# Nanobody mutations at a helical surface of FliT

The nanobody covers a mostly helical surface of the flagellar protein FliT from an unclassified Pseudoalteromonas, where nonpolar side chains lie among charged and polar ones. All structures and binding outcomes described here are computed, not measured.

Target sequence: MSAKLLSQLSHNLLKVKECAAYEDFDSAQSAIISVDNTIREVFSKPAELSEEDKVFLVNFLQQFDQVMLEINIKKADTAKELGVHMRTQKKINIYKSIK

Starting nanobody sequence: QVQLVESGGGLVQAGGSLRLSCAASRRIDDFLLIAWFRQAPGKEREFVAKIYIPGDITTYGDSVKGRFTISRDKGKNTVYLQMDSLKPEDTAVYYCAAGENLYASKISEYYDYWGQGTQVTVSS

Folding the sequences together gives this model.
């Protein structure tokens, strides 16, 4: 149960990285939303997390922070070239990286 | 709406300590991410520390790592920033911010709610 959710996090993080590398920000955003939903599910039952699970989650969140920083740099560079179209996207409270 | 109120700022000698508080108008558990930022005159707002509420997972800016500790009190609507070994370069207005996403980065634009700030001044 926890192992399945943690495996989903790893796969979705890879997907985010791949989509961002090809500047497919729509697909990257979908993968980011999947990460957010999966993490909310993982933390909905914190008593089911082992100490090994917590170590994994700390490392995962540190990596995700770095990936999000890199995506925002890439989006800022792309926005200079394409204008400001990304500023108007808002998602239902799940993800706020596009303001 | 959501209100965040910082307190605990003041004047302190280098090497001293202060504890900042951020009181929220809603339960802290309703926010998924609480962070502290700071801004010195003429400088950009700098990430200081964040706490990821569901697991109390904390992350720190490089300039404060090892000296500052972010924490929260589960029985209260308050997040704290314990600042030890203070240096004159820590002088700034400190802001508390809250986000509703689970993965706010170190980027200030990801936070929806902000306090008005509290001044910290570290004298040599």
């Amino acid at each position: 149960m926890s192992a399945k959710l943690l495996s989903q996090l790893s796969h979705n993080l890879l997907k985010v990285k791949e989509c961002a590398a090809y500047e497919d920000f729509d697909s990257a955003q979908s993968a980011i939303i999947s990460v957010d939903n999966t993490i909310r599910e993982v933390f909905s039952k914190p008593a089911e997390l082992s100490e090994e699970d917590k170590v994994f989650l700390v490392n995962f969140l540190q990596q995700f922070d770095q990936v999000m920083l890199e995506i925002n740099i890439k989006k800022a560079d792309t926005a200079k070239e394409l204008g400001v179209h990304m500023r108007t996207q808002k998602k239902i409270n799940i993800y706020k990286s596009i303001k | 709406q959501v209100q965040l109120v910082e307190s605990g700022g003041g004047l302190v000698q280098a090497g001293g300590s202060l504890r900042l508080s951020c009181a929220a108008s809603r339960r802290i558990d309703d926010f998924l991410l609480i962070a502290w930022f700071r801004q010195a005159p003429g400088k950009e707002r700098e990430f200081v520390a964040k706490i990821y509420i569901p697991g109390d997972i904390t992350t720190y800016g490089d300039s404060v790592k090892g000296r500052f500790t972010i924490s929260r009190d589960k029985g209260k609507n308050t997040v704290y920033l314990q600042m030890d070994s203070l240096k004159p370069e820590d002088t700034a207005v400190y802001y508390c911010a809250a986000g509703e996403n689970l993965y706010a980065s170190k980027i200030s634009e990801y936070y929806d709610y902000w306090g008005q700030g509290t001044q910290v001044t570290v004298s040599s």

Residues are numbered sequentially along each chain, without an antibody numbering scheme. Each mutant is made from, and compared with, the incumbent, meaning the best nanobody so far. The first incumbent is the starting design, which the model cannot place reliably on FliT.

(1) Mutating Y to H at position 103, in CDR3, leaves predicted binding about the same. Neither aromatic side chain gives a dependable pose, so there are no contacts to compare, and the starting design stays.

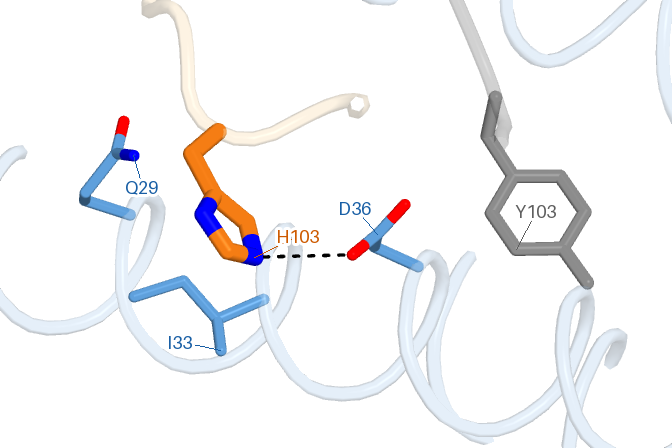
Y to H at position 103 near target Q29, I33 and D36, with the old binder overlaid on the new pose (old side chain gray, new orange, target residues blue). Dashes in these pictures mark polar contacts in a single prediction; the text counts only contacts that most of the models share.

(2) Changing P to A at position 54 in CDR2 and Y to A at position 103 gives a better predicted binder. A pose now emerges, with binder A54 against target F43 and binder A103 grazing target M68, I94 and I98. Removing a rigid proline or a bulky ring may let the loops settle, but their contributions cannot be separated. Both mutations are carried forward.

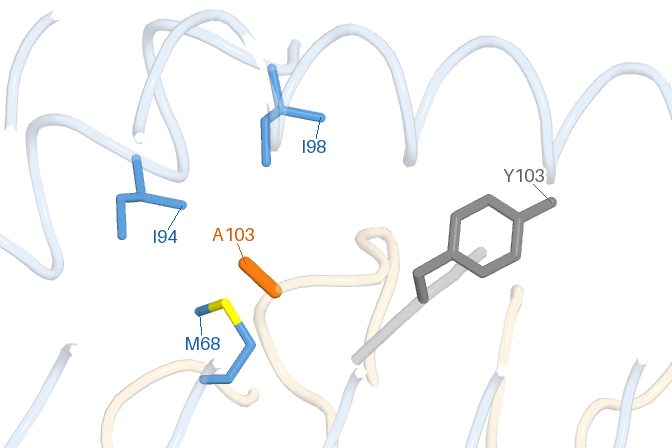
Y to A at position 103 near target M68, I94 and I98, with the old binder overlaid on the new pose.

(3) With Y to E at position 52 and I to L at position 57, both in CDR2, predicted affinity falls sharply. In the incumbent, binder Y52 rests on target F43 and L61, and binder I57 on target F43, L57 and V58. The mutant has no reliable pose and is dropped. A carboxylate probably suits this nonpolar patch poorly, although the leucine may share the blame.

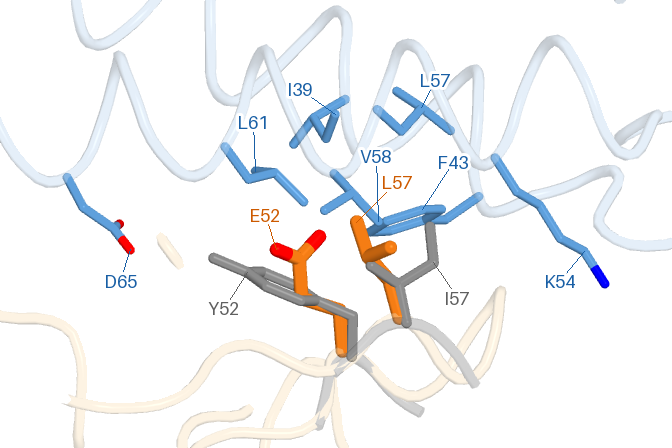
Y to E at position 52 and I to L at position 57, overlaid on the earlier pose near target F43, L57, V58 and L61.

(4) Mutating G to L at position 55, in CDR2, makes predicted binding much stronger. The glycine only brushes target L49 and K54, whereas the leucine nestles against target F43, P46 and L49. Binder I57 loses contact with target F43 and L57, but the newly covered nonpolar surface appears to outweigh this. The mutant becomes the incumbent.

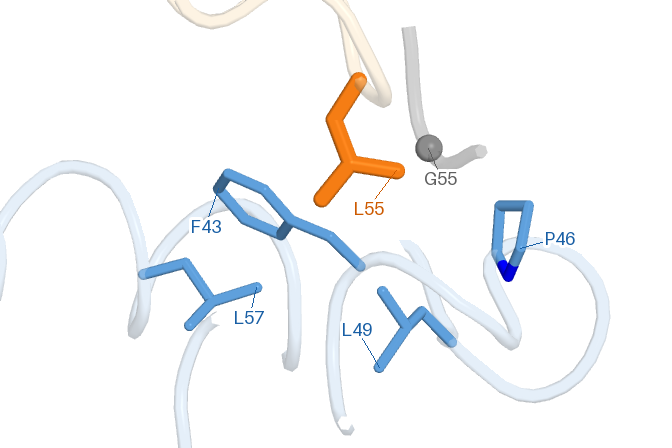
G to L at position 55, with target F43, P46, L49 and L57.

(5) The mutant with L to V at position 32, in CDR1, is a far poorer predicted binder. Leucine reaches target F43, while the shorter valine only skims target R40, and binder L102 also loses target V35. Reach seems to matter here, and the leucine is kept.

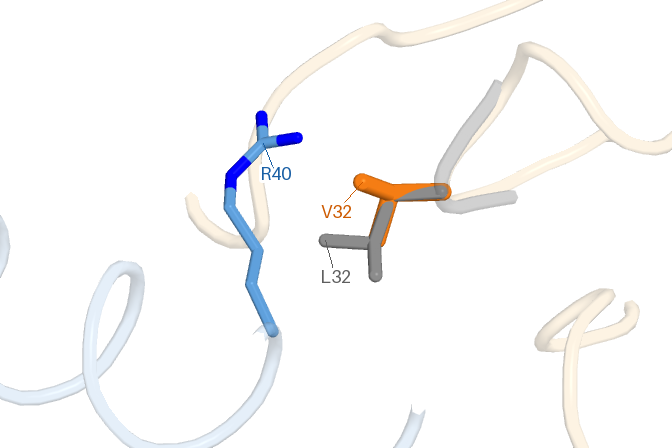
L to V at position 32 near target R40, with the old binder overlaid on the new pose.

(6) Changing I to R at position 57 makes the nanobody much less likely to bind, by the model. Isoleucine lies against target V58 and L61, and with arginine the complex cannot be placed with confidence. A long, charged side chain is probably a poor match for these aliphatic partners. The incumbent stands.

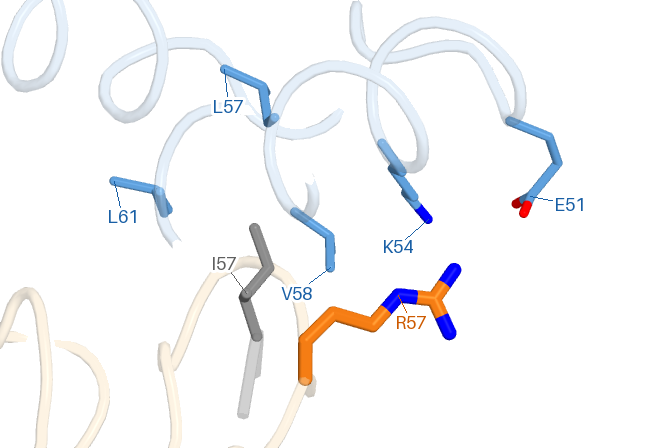
I to R at position 57, with target E51, K54, L57, V58 and L61.

(7) For E to K at position 100, in CDR3, the predicted effect is strongly negative. Both residues make a backbone hydrogen bond to target R40, so the contacts do not explain the result. Repulsion from nearby basic target residues is one possibility. Glutamate is retained.

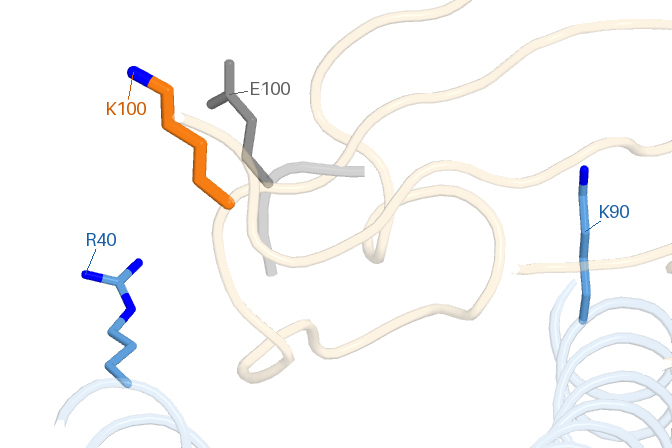
E to K at position 100, with target R40 and K90.

(8) Mutating Y to V at position 110, in CDR3, weakens predicted binding greatly. The tyrosine only lightly meets target N72, and the valine has no consistent partner. The pose shifts, so binder L102, K106 and I107 lose target V35, D65 and N72, respectively. New contacts with target I33, L57 and Q62 evidently do not compensate. The tyrosine, which stays, may help hold CDR3 in position.

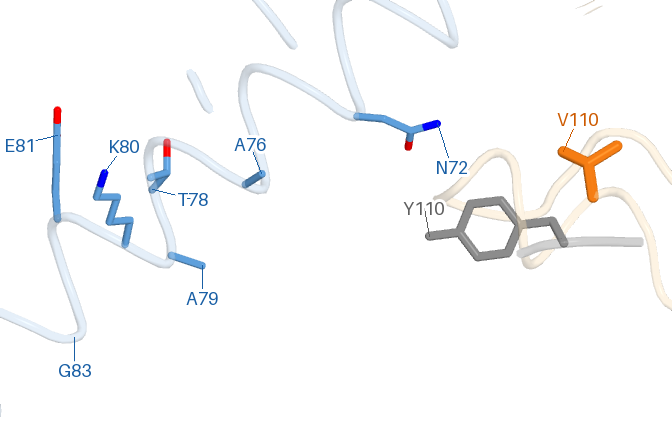
Y to V at position 110, with target N72, A79 and G83 among the residues drawn.

(9) With L to Y at position 102, in CDR3, predicted affinity falls steeply. Leucine fits among target V35, D36, I39 and F64. Tyrosine keeps the backbone hydrogen bond to target D36 but lies against target I32 instead. As the pose shifts, binder I57 loses target L61 and binder I107 loses target M68. The ring is probably too large for the site, and the mutant is set aside.

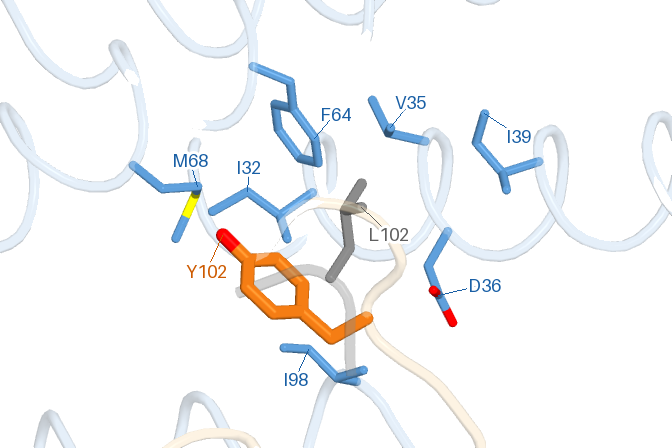
L to Y at position 102, with target I32, V35, D36, I39 and F64.

(10) Combining Y to K at position 52 with L to F at position 55 yields a much poorer predicted binder. The incumbent residues together cover target F43, P46, L49 and L61, whereas the mutant lacks a trustworthy pose. The added charge, the bulkier ring or both could disrupt this nonpolar fit. Neither mutation is kept.

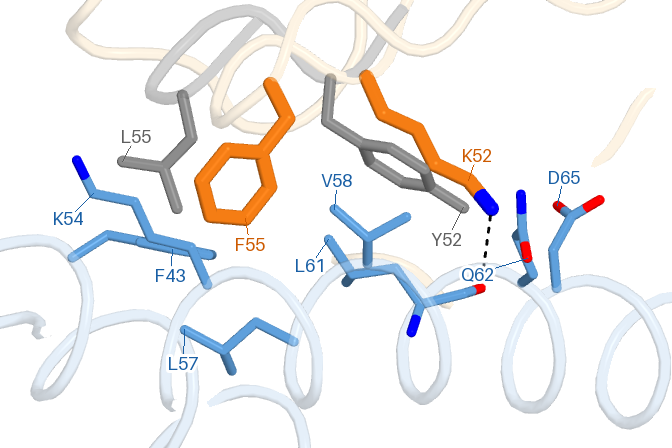
Y to K at position 52 and L to F at position 55, with target F43, L57, V58, L61 and D65.

(11) Changing K to Y at position 106, in CDR3, has an essentially neutral predicted effect. Either side chain lies along target D65 and L69, although binder L102 loses target V35 in the mutant. The positive charge seems dispensable here, but the incumbent remains.

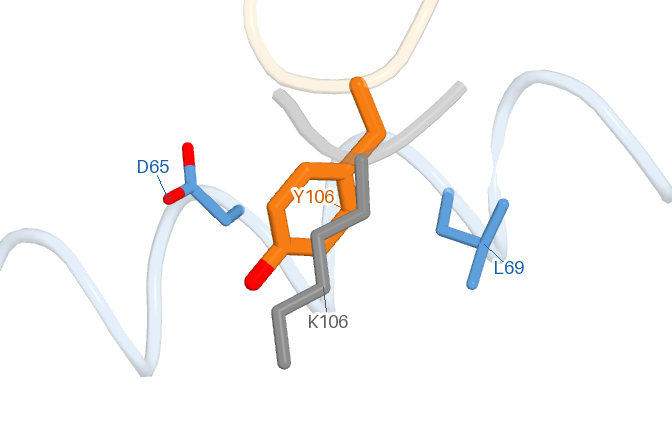
K to Y at position 106, with target D65 and L69.

(12) After mutation of L to K at position 55, predicted binding is far weaker. Lysine still touches target F43 and L49 and adds hydrogen bonds to the backbone of target K45 and A47, but it gives up target P46. The pose shifts, and binder I57 regains target F43. The new bonds may not repay the cost of bringing a charge to this nonpolar patch, and leucine stays.

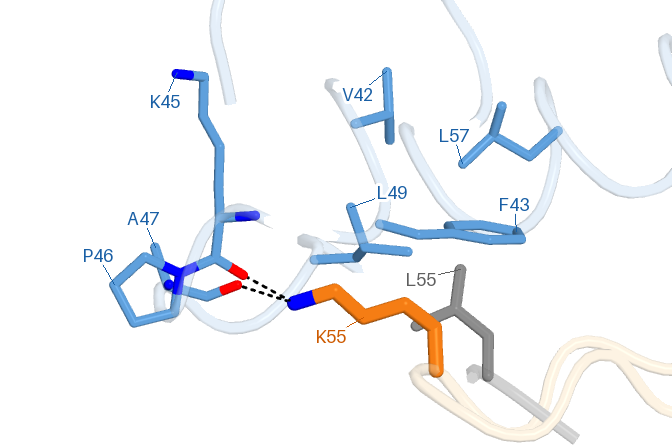
L to K at position 55, with target F43, K45, P46, A47 and L49.

(13) With L to I at position 102, predicted affinity rises. Both isomers contact target V35, D36, I39 and F64 and make the backbone hydrogen bond to D36, so the contacts alone do not account for the gain. Branching nearer the backbone may fit the site better or steady the loop. This mutant is the new incumbent.

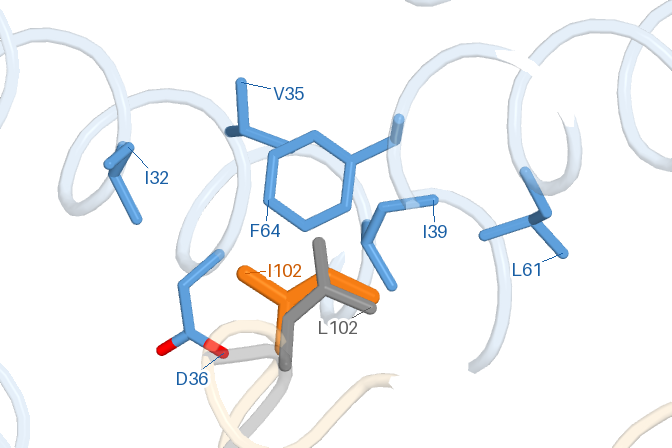
L to I at position 102, with target V35, D36, I39 and F64.

(14) The mutant with I to T at position 102 and S to E at position 105, both in CDR3, is far less likely to bind, by the model. In the incumbent, binder I102 fills its largely nonpolar site, while binder S105 hydrogen-bonds to target D65 and touches target M68. The mutant adopts a different pose, in which neither new residue holds a stable contact. Lost nonpolar bulk and repulsion from target D65 are both plausible causes. The pair is discarded.

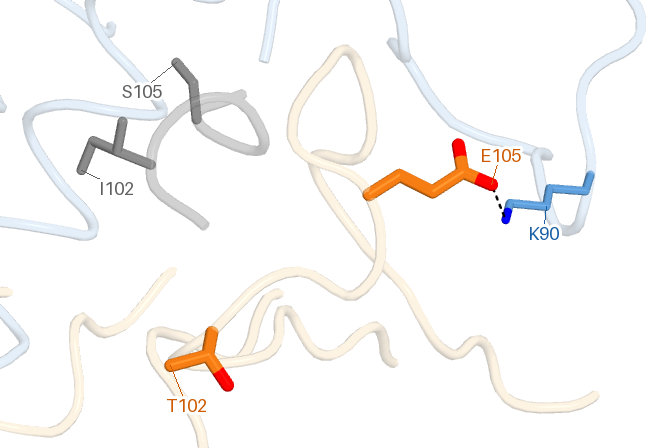
I to T at position 102 and S to E at position 105, with target K90 and the old binder overlaid on the new pose.

(15) For I to Y at position 57 together with I to R at position 102, the predicted effect is large and negative. The nanobody sits differently. Tyrosine keeps target V58 and L61 and adds Q62, but arginine abandons the site around target V35 and I39 and merely grazes target R40 and S44. That site probably accommodates a charge poorly, though either mutation could contribute. The incumbent is unchanged.

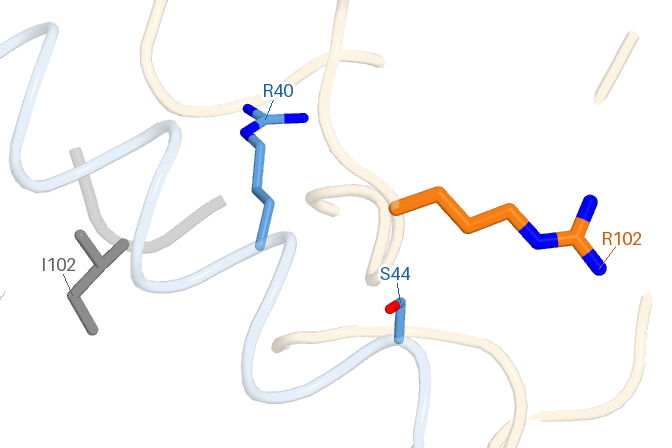
I to R at position 102 near target R40 and S44, with the old binder overlaid on the new pose.

(16) Changing Y to M at position 52 and I to V at position 57 makes predicted binding much weaker. Methionine retains target F43 and L61, and valine retains target V58 and L61. Elsewhere, binder L55 loses target P46, and binder I102 trades target V35 and I39 for L61. Nonpolar character alone seems insufficient, perhaps because side-chain shape here determines how other residues sit. Neither mutation is adopted.

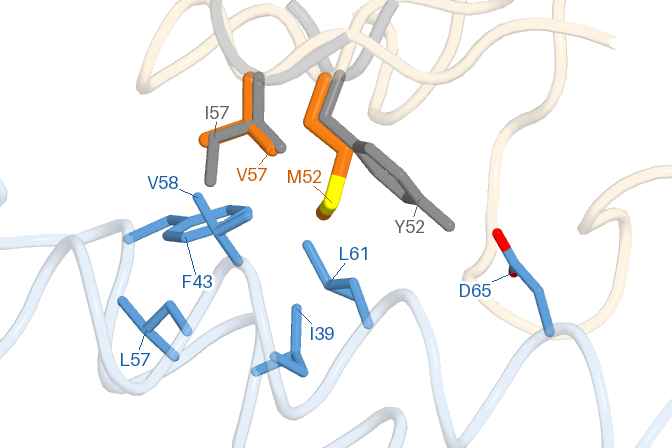
Y to M at position 52 and I to V at position 57, with target I39, F43, V58 and L61.

(17) Mutating I to Y at position 57 alone gives a far poorer predicted binder. Tyrosine preserves the contacts with target V58 and L61 and hydrogen-bonds to target Q62. However, the pose shifts, taking binder Y52 off target F43 and binder L55 off target P46 and L49. The larger ring appears to pry its neighbors away, and isoleucine is kept.

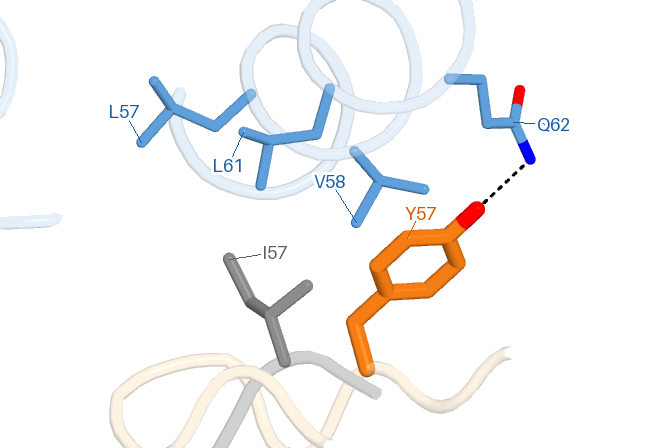
I to Y at position 57, with target L57, V58, L61 and Q62.

The best design overall is mutant 13, which carries P to A at position 54, G to L at position 55, L to I at position 102 and Y to A at position 103. Its predicted binding is far stronger than that of the starting design, and its interface is modelled with confidence.

Final nanobody sequence: QVQLVESGGGLVQAGGSLRLSCAASRRIDDFLLIAWFRQAPGKEREFVAKIYIALDITTYGDSVKGRFTISRDKGKNTVYLQMDSLKPEDTAVYYCAAGENIAASKISEYYDYWGQGTQVTVSS

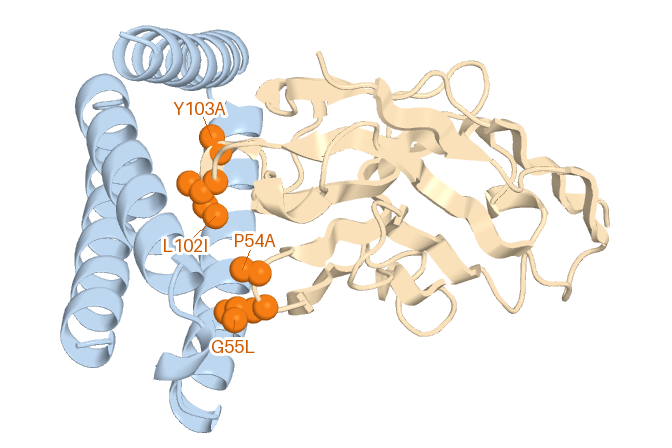
The final complex, with the target pale blue, the binder pale orange and the side chains that differ from the start as orange spheres.

The predictions favor closely fitted nonpolar side chains on two parts of FliT. On the patch formed by target F43, P46, L49, V58 and L61, they favor binder L32, Y52, A54, L55 and I57. The clearest gain comes from L55, whereas positions 52 and 54 are tested only alongside other mutations. At the site lined by target V35, I39 and F64, they favor a branched aliphatic residue at binder position 102, with isoleucine ahead of leucine.

Around these patches, the final model pairs target D65 with binder K50 through a salt bridge and with binder S105 through a hydrogen bond. The small binder A103 meets target M86. The predictions also favor keeping the acidic binder E100, beside target K90, and the aromatic binder Y110, against target M68, A79 and G83, while binder position 106 accepts lysine or tyrosine. They disfavor positive charge at binder positions 55, 57 and 100, tyrosine at 57 or 102, and shortening to valine at 32 or 110. An added hydrogen bond brings no predicted benefit here when it comes at the expense of the nonpolar fit.